The target is a Roadblock/LAMTOR2 domain-containing protein from Tenacibaculum.

Target sequence: MNLEELYVNTKSRALLLINKEGLIVESYSGTDGDYTNEFSAVTKVVINMLDSFFTEVLMIDPLDEIIIKTKIHHFFIKKCDAEHVLCVISDKGVNTSLINLSLKKYLKEVK

Starting nanobody, numbered sequentially along the chain: QVQLQESGGGLVQPGSSLRLSCAASGILFSANEMHWVRQAPGKGPEWVSSIRHDGSEKNYATSVKGRFSISRDNPSKTLYLQMNSLRPEDSAVYYCAAGGVEYGGLLYDAYTKRGQGTQVTVSS

The predicted pose of the binder on its target:
Amino acid sequence: MNLEELYVNTKSRALLLINKEGLIVESYSGTDGDYTNEFSAVTKVVINMLDSFFTEVLMIDPLDEIIIKTKIHHFFIKKCDAEHVLCVISDKGVNTSLINLSLKKYLKEVK
Amino acid sequence: QVQLQESGGGLVQPGSSLRLSCAASGILFSANEMHWVRQAPGKGPEWVSSIRHDGSEKNYATSVKGRFSISRDNPSKTLYLQMNSLRPEDSAVYYCAAGGVEYGGLLYDAYTKRGQGTQVTVSS
Repeated sequence: MNLEELYVNTKSRALLLINKEGLIVESYSGTDGDYTNEFSAVTKVVINMLDSFFTEVLMIDPLDEIIIKTKIHHFFIKKCDAEHVLCVISDKGVNTSLINLSLKKYLKEVK
Repeated sequence: QVQLQESGGGLVQPGSSLRLSCAASGILFSANEMHWVRQAPGKGPEWVSSIRHDGSEKNYATSVKGRFSISRDNPSKTLYLQMNSLRPEDSAVYYCAAGGVEYGGLLYDAYTKRGQGTQVTVSS
């Protein structure tokens, strides 16, 4: 399964692949992708802060994934590899178990 | 992997024009906001201009508004800065930068990548 198939299978509003510098390297979106730049920059900050908290303050495992639920959207943020973070933006009514299963399948197929 | 390369600088007289270019690779250029930042010797970096990923919104520092024009060509992954009516105070190294957030004339670049820069010198 490639990234475009992941976008389709998750029925997401947007899917962003973000590099370690916080820049979008690949994206798929409908007409509602207008905040992608702001979200990619904030996503890197949030990941780095939480990762540092778990590894440096608590001295346990690194962060693996974040799920953010707002009033009308769900954001799934998942580390893909050492270089990339994947962000899936969905409407609240989309099946979160479907998104989780699709993400796990995608990540098994990437190195 | 991300590479930004500025070009088009030079030594010119006051009142002249220059056009700077920035070639980008290793990112999805059409999804990332782009900026021009300049740095004069012995001074901190100064944000110059920004352009939204689709070109729909352009912003300028007050010191260059009306003289400089930012543009982008997403198919060729190239950012431009047209500089008209150049003044000696415009002399600096000019950098393009990808990503980041501009606020109050400052580029918060904890998340930005920038190139090596191109020198612009305005001197009589």

Every structure and outcome here is a computer prediction, and none has been confirmed by experiment.

Round 1. What does L28T, in the binder's CDR1, do?

Prediction: It ranks worse than the start. L28 makes a backbone-to-backbone hydrogen bond with target I24 and lies along target residues I24 to S27. The variant cannot be placed reliably; threonine's branching next to the backbone may disturb this pairing.

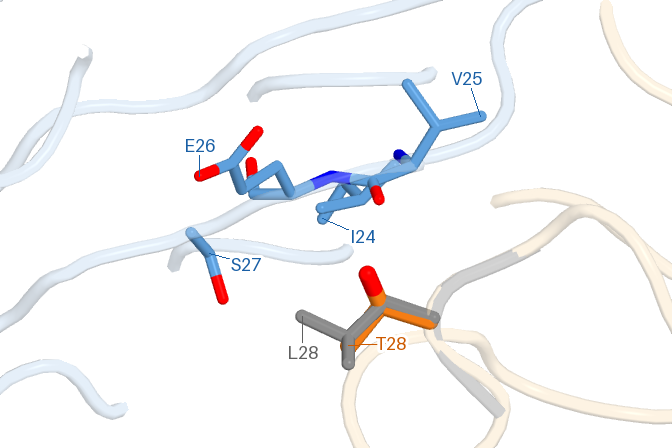
L28T, with the old side chain gray, the new one orange and target I24, V25, E26 and S27 blue. Each close-up shows one of several predicted models, with close polar atoms joined by dashes; the discussion ignores those that don't recur across predictions.

Round 2. How does N32T, also in CDR1, fare?

Prediction: Predicted affinity falls. N32 rests on target I24 and hydrogen bonds to its backbone. No dependable complex emerges with threonine, which may be too short to make that bond.

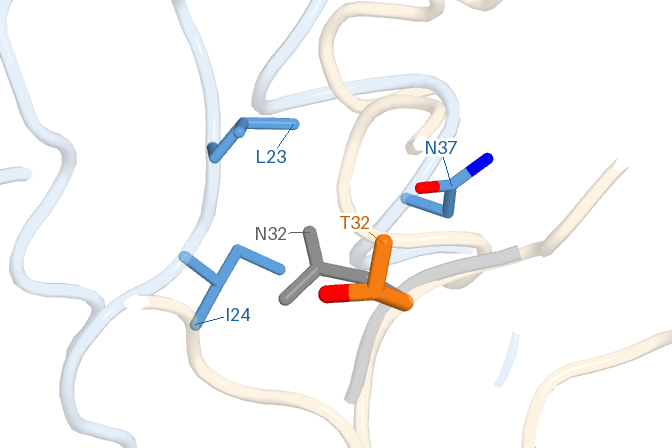
N32T overlaid on the earlier pose, with target L23, I24 and N37.

Round 3. What about N32H?

Prediction: It comes out behind, and its placement is uncertain. Histidine can form hydrogen bonds, but its ring probably cannot meet the backbone of target I24 as asparagine's amide does.

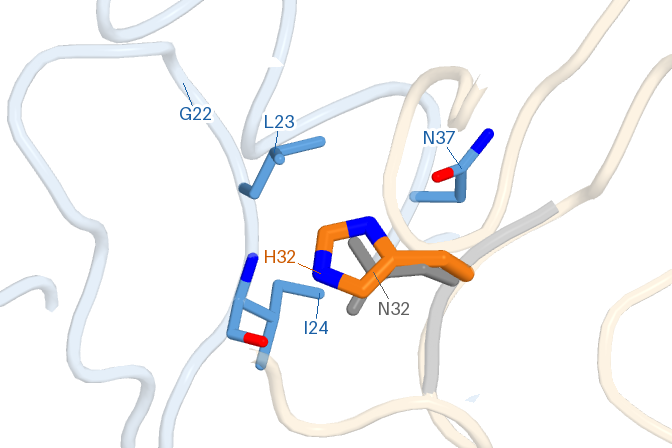
N32H overlaid on the earlier pose, with target G22, L23, I24 and N37.

Round 4. Does G100P, in CDR3, change the ranking?

Prediction: It ranks about the same. Glycine has no consistent target contact, while proline sits against A41 in a target helix. The added contact brings no evident benefit, and the start remains the incumbent.

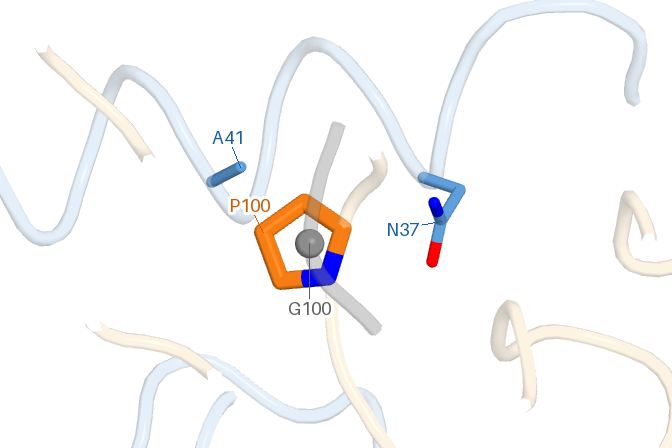
G100P with target N37 and A41.

Round 5. What follows from Y111R in CDR3?

Prediction: Predicted affinity is essentially unchanged, and the mutation is not kept. Tyrosine lies against target K44 and V45, whereas arginine finds no lasting partner, suggesting that this packing contributes little.

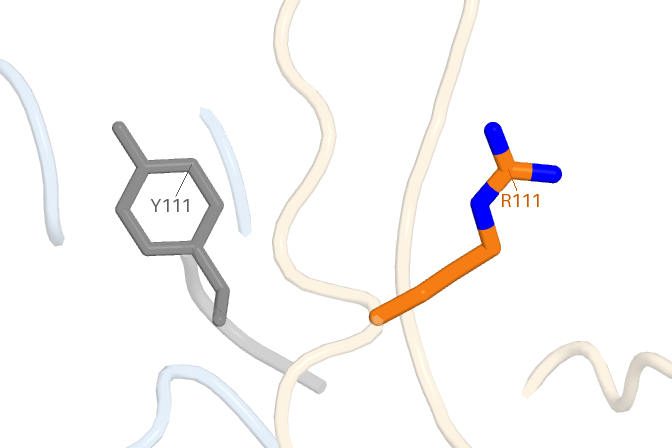
Y111R, with the old binder overlaid on the new pose.

Round 6. How does G26Y, in CDR1, compare with the incumbent?

Prediction: It ranks lower. G26 only grazes target V25, and the variant has no trustworthy pose. The loop may need glycine's flexibility or lack room for a ring.

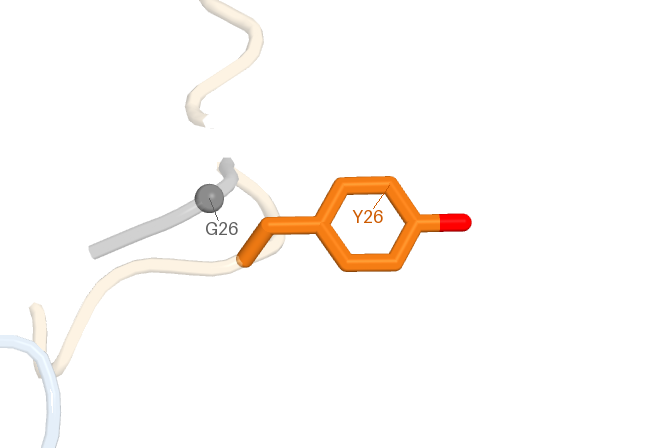
A close-up of G26Y.

Round 7. What is the effect of L28W?

Prediction: It is expected to reduce affinity. The complex becomes uncertain, perhaps because the bulky indole cannot lie along target V25 and E26 while preserving the backbone bond to target I24.

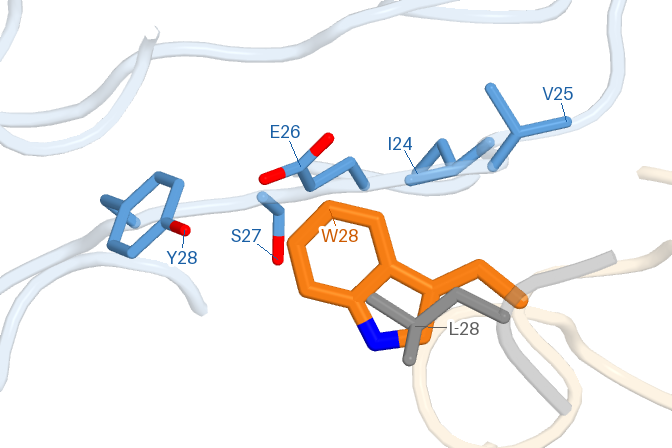
L28W overlaid on the earlier pose, with target residues I24 to Y28.

Round 8. Where does the CDR1 mutation I27M rank?

Prediction: It is roughly level with the incumbent, which stays. Isoleucine packs against target L23, while methionine only brushes target L23, I24 and V25. A new contact between binder K113 and target E21 may offset the looser fit.

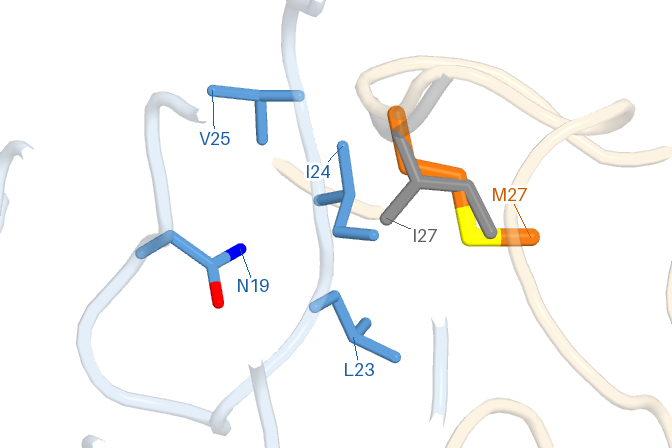
I27M with target N19, L23, I24 and V25.

Round 9. And I27F at the same position?

Prediction: It ranks higher and becomes the incumbent. Phenylalanine keeps the packing against target L23, while binder V101 gains contact with target E38 and binder L28 loses target S27. A rigid aromatic ring may cover the hydrophobic leucine better than isoleucine or flexible methionine.

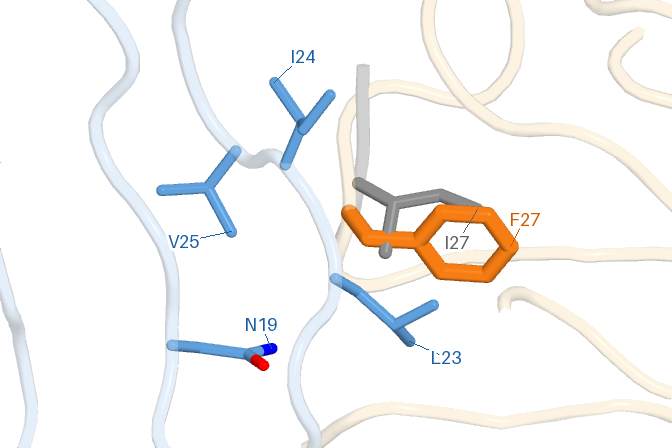
I27F with target N19, L23, I24 and V25.

Round 10. What happens when D109G is added in CDR3?

Prediction: Predicted affinity rises, and the mutation is kept. Aspartate skims target A41, and glycine makes similarly faint contact with target E21, K44 and V45. Binder Y111 now meets target E21 and L23, though binder L28 stops packing against target I24. Removing a negative charge near target E21, or freeing the backbone, may let the loop settle better.

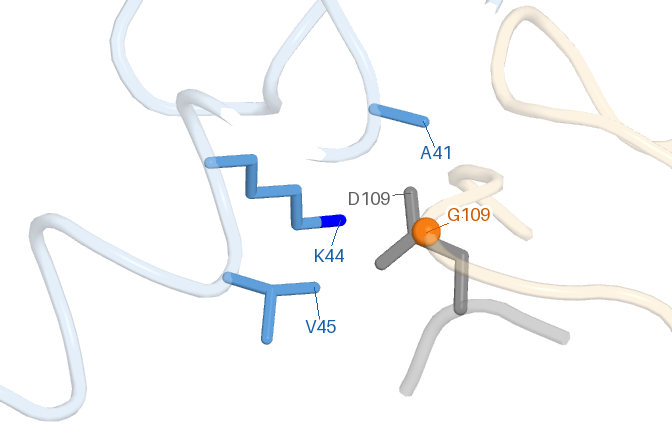
D109G with target A41, K44 and V45.

Round 11. How does R52S, in CDR2, fare?

Prediction: It ranks worse. In the incumbent, R52 only grazes target G33; serine holds no regular contact, and binder Y111 loses target L23. Arginine forms a salt bridge with target D34 in the starting design, so its reach and charge may still matter.

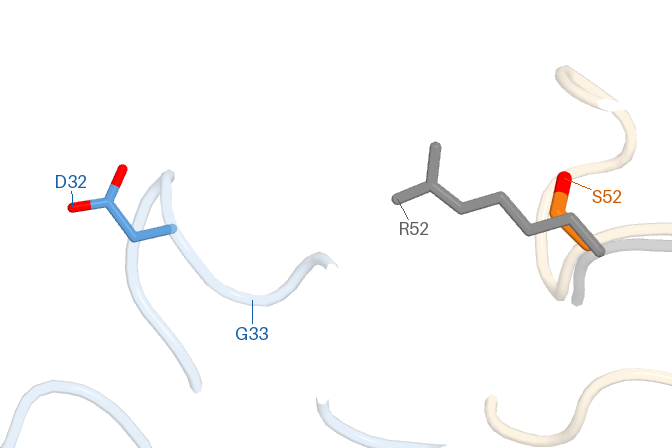
R52S with target D32 and G33.

Round 12. What does V101R do in CDR3?

Prediction: It comes out behind. Arginine retains valine's packing against target E38 and adds a salt bridge to it. Binder L28 regains its packing with target I24 and binder H53 hydrogen bonds to target N37, but binder Y111 loses target E21 and L23. Those losses may outweigh the new charge pair.

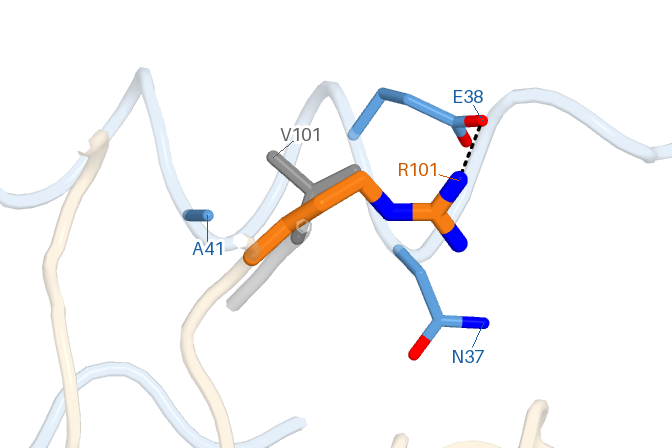
V101R with target N37, E38 and A41.

Round 13. How does N32T behave with F27 and G109 in place?

Prediction: Predicted affinity falls sharply. N32 now packs against target L23 as well as I24, still bonding to the latter's backbone. Threonine again leaves the pose unresolved, suggesting that the need for asparagine persists.

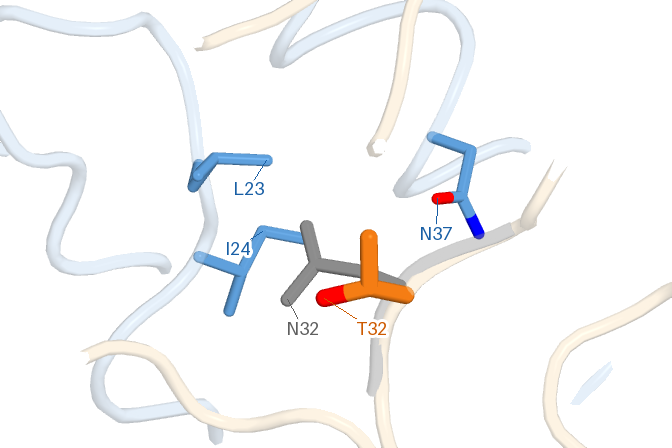
N32T overlaid on the incumbent's pose, with target L23, I24 and N37.

Round 14. What comes of A98N, at the base of CDR3?

Prediction: It ranks far lower. Alanine's methyl group sits against target L23, and the variant cannot be positioned with confidence. A larger, polar amide is probably ill suited to this hydrophobic contact.

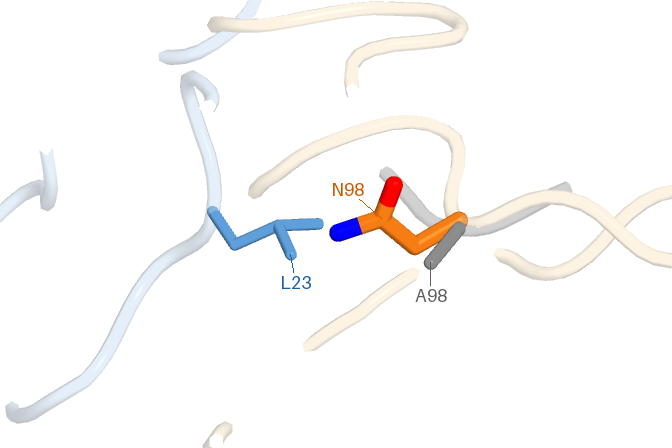
A98N overlaid on the earlier pose, with target L23.

Round 15. What about G99R, next door?

Prediction: It is expected to reduce affinity greatly. Both residues only brush target L23, but the binder shifts, perhaps to accommodate arginine. Binder E33, V101 and Y111 lose their packing with target N37, E38 and E21, respectively. New packing of binder L28 against target I24 and binder T112 against target E21 apparently cannot compensate.

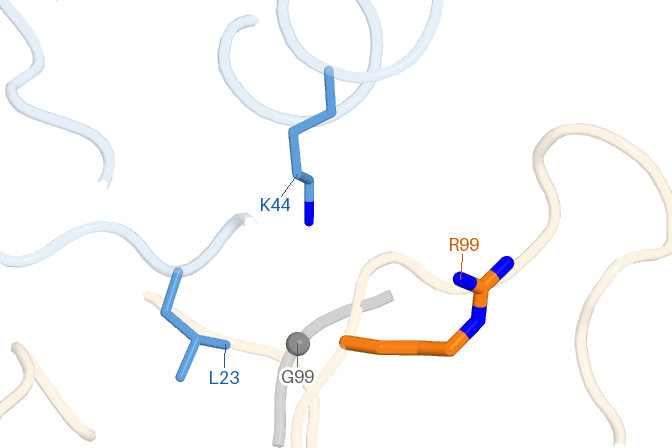
G99R with target L23 and K44, the old binder overlaid on the new pose.

Round 16. How does the CDR1 mutation E33N compare?

Prediction: It comes out ahead and is carried forward. Both residues lie against target N37 and hydrogen bond to it through their backbone, so the contacts do not explain the gain. Relief of repulsion is plausible, since binder E33 is close to the acidic target E38 in the starting design.

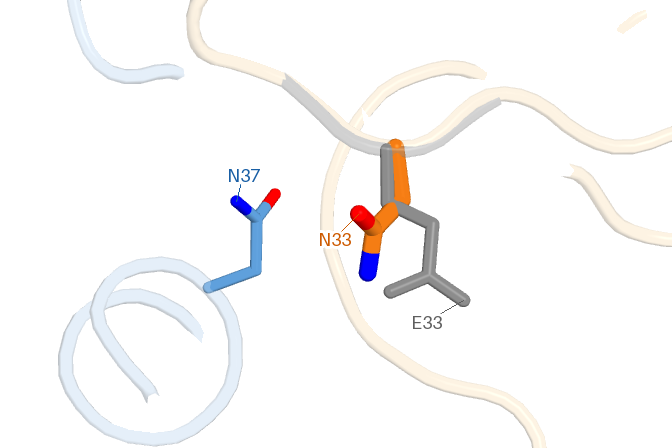
E33N with target N37.

Round 17. What is the effect of G99Y?

Prediction: It ranks far worse. Glycine lightly touches target L23 and N37, and tyrosine yields no convincing complex. Together with G99R, this suggests there is little room for a large side chain.

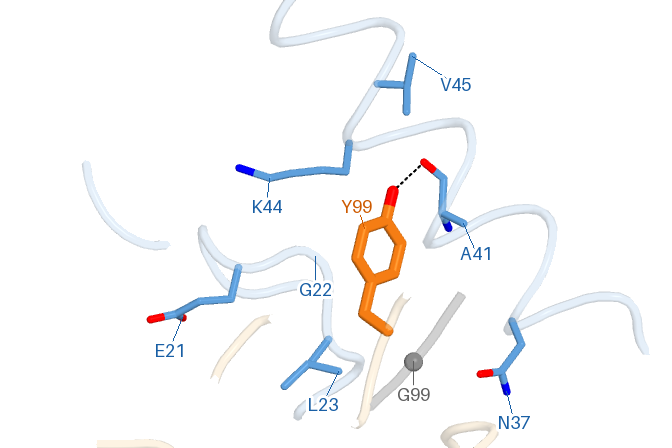
G99Y with nearby target residues including L23, N37 and A41.

Round 18. Where does L28N rank?

Prediction: It ranks better and becomes the incumbent. Leucine's backbone bond to target I24 and packing against target V25 and E26 give way to an asparagine that rests on V25 and hydrogen bonds to its backbone. The backbone of binder A110 gains a bond to target K44, while binder R52 loses a salt bridge with target D34 and binder A98 loses target L23. An amide may suit this strand's backbone better than leucine, threonine or tryptophan, although the last two are assessed in an earlier background.

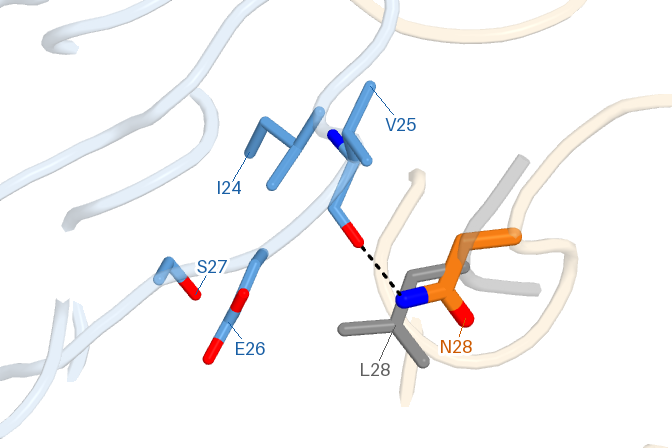
L28N with target I24, V25, E26 and S27.

Round 19. What does N32D do?

Prediction: Predicted affinity falls steeply, and no reliable pose remains. N32 packs against target L23 and I24 and bonds to the I24 backbone. Aspartate has nearly the same shape but is charged and lacks the amide's hydrogen bond donor, which this site probably requires.

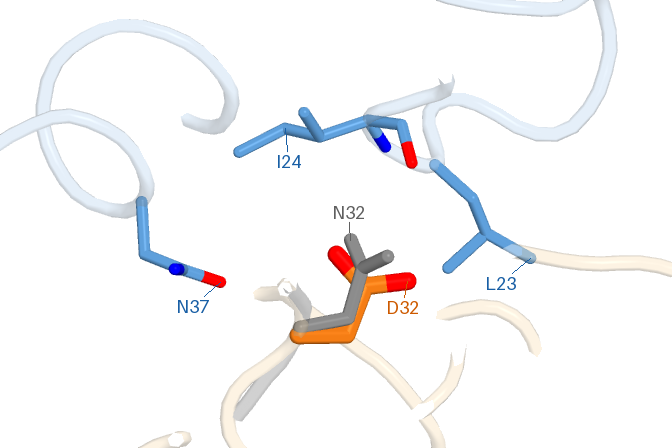
N32D overlaid on the earlier pose, with target L23, I24 and N37.

The best design overall is I27F/L28N/E33N/D109G, which ranks far better than the start and has a confidently predicted interface.

Its sequence: QVQLQESGGGLVQPGSSLRLSCAASGFNFSANNMHWVRQAPGKGPEWVSSIRHDGSEKNYATSVKGRFSISRDNPSKTLYLQMNSLRPEDSAVYYCAAGGVEYGGLLYGAYTKRGQGTQVTVSS

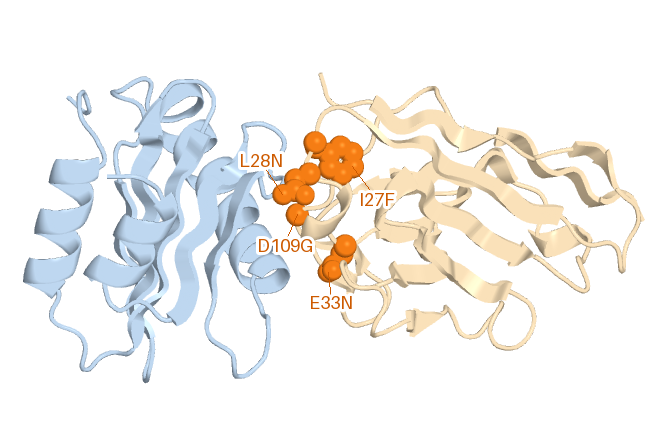
The final complex, with the target pale blue, the binder pale orange and the side chains that differ from the start as orange spheres.

The predictions favor a binder whose CDR1 carries the interface along target L23, I24 and V25. That means an aromatic ring at binder position 27 against the leucine, and asparagines at 28 and 32 to hydrogen bond with the target's backbone. Position 32 looks especially strict, since threonine, histidine and aspartate all rank lower.

Facing target N37, E38 and K44, the preferred binder residues are a neutral asparagine at 33, valine at 101 and glycine at 109, with the backbone at 109 and 110 bonding to the lysine. In CDR2, R52 and H53 reach target D34 through hydrogen bonds.

The predictions argue against bulk at binder positions 26 and 99, threonine or tryptophan at 28, a polar amide at 98, shortening 52 to serine, and acidic residues at 32, 33 or 109. An extra contact is not enough by itself: new packing at 100 leaves predicted affinity level, and arginine at 101 lowers it despite adding a salt bridge.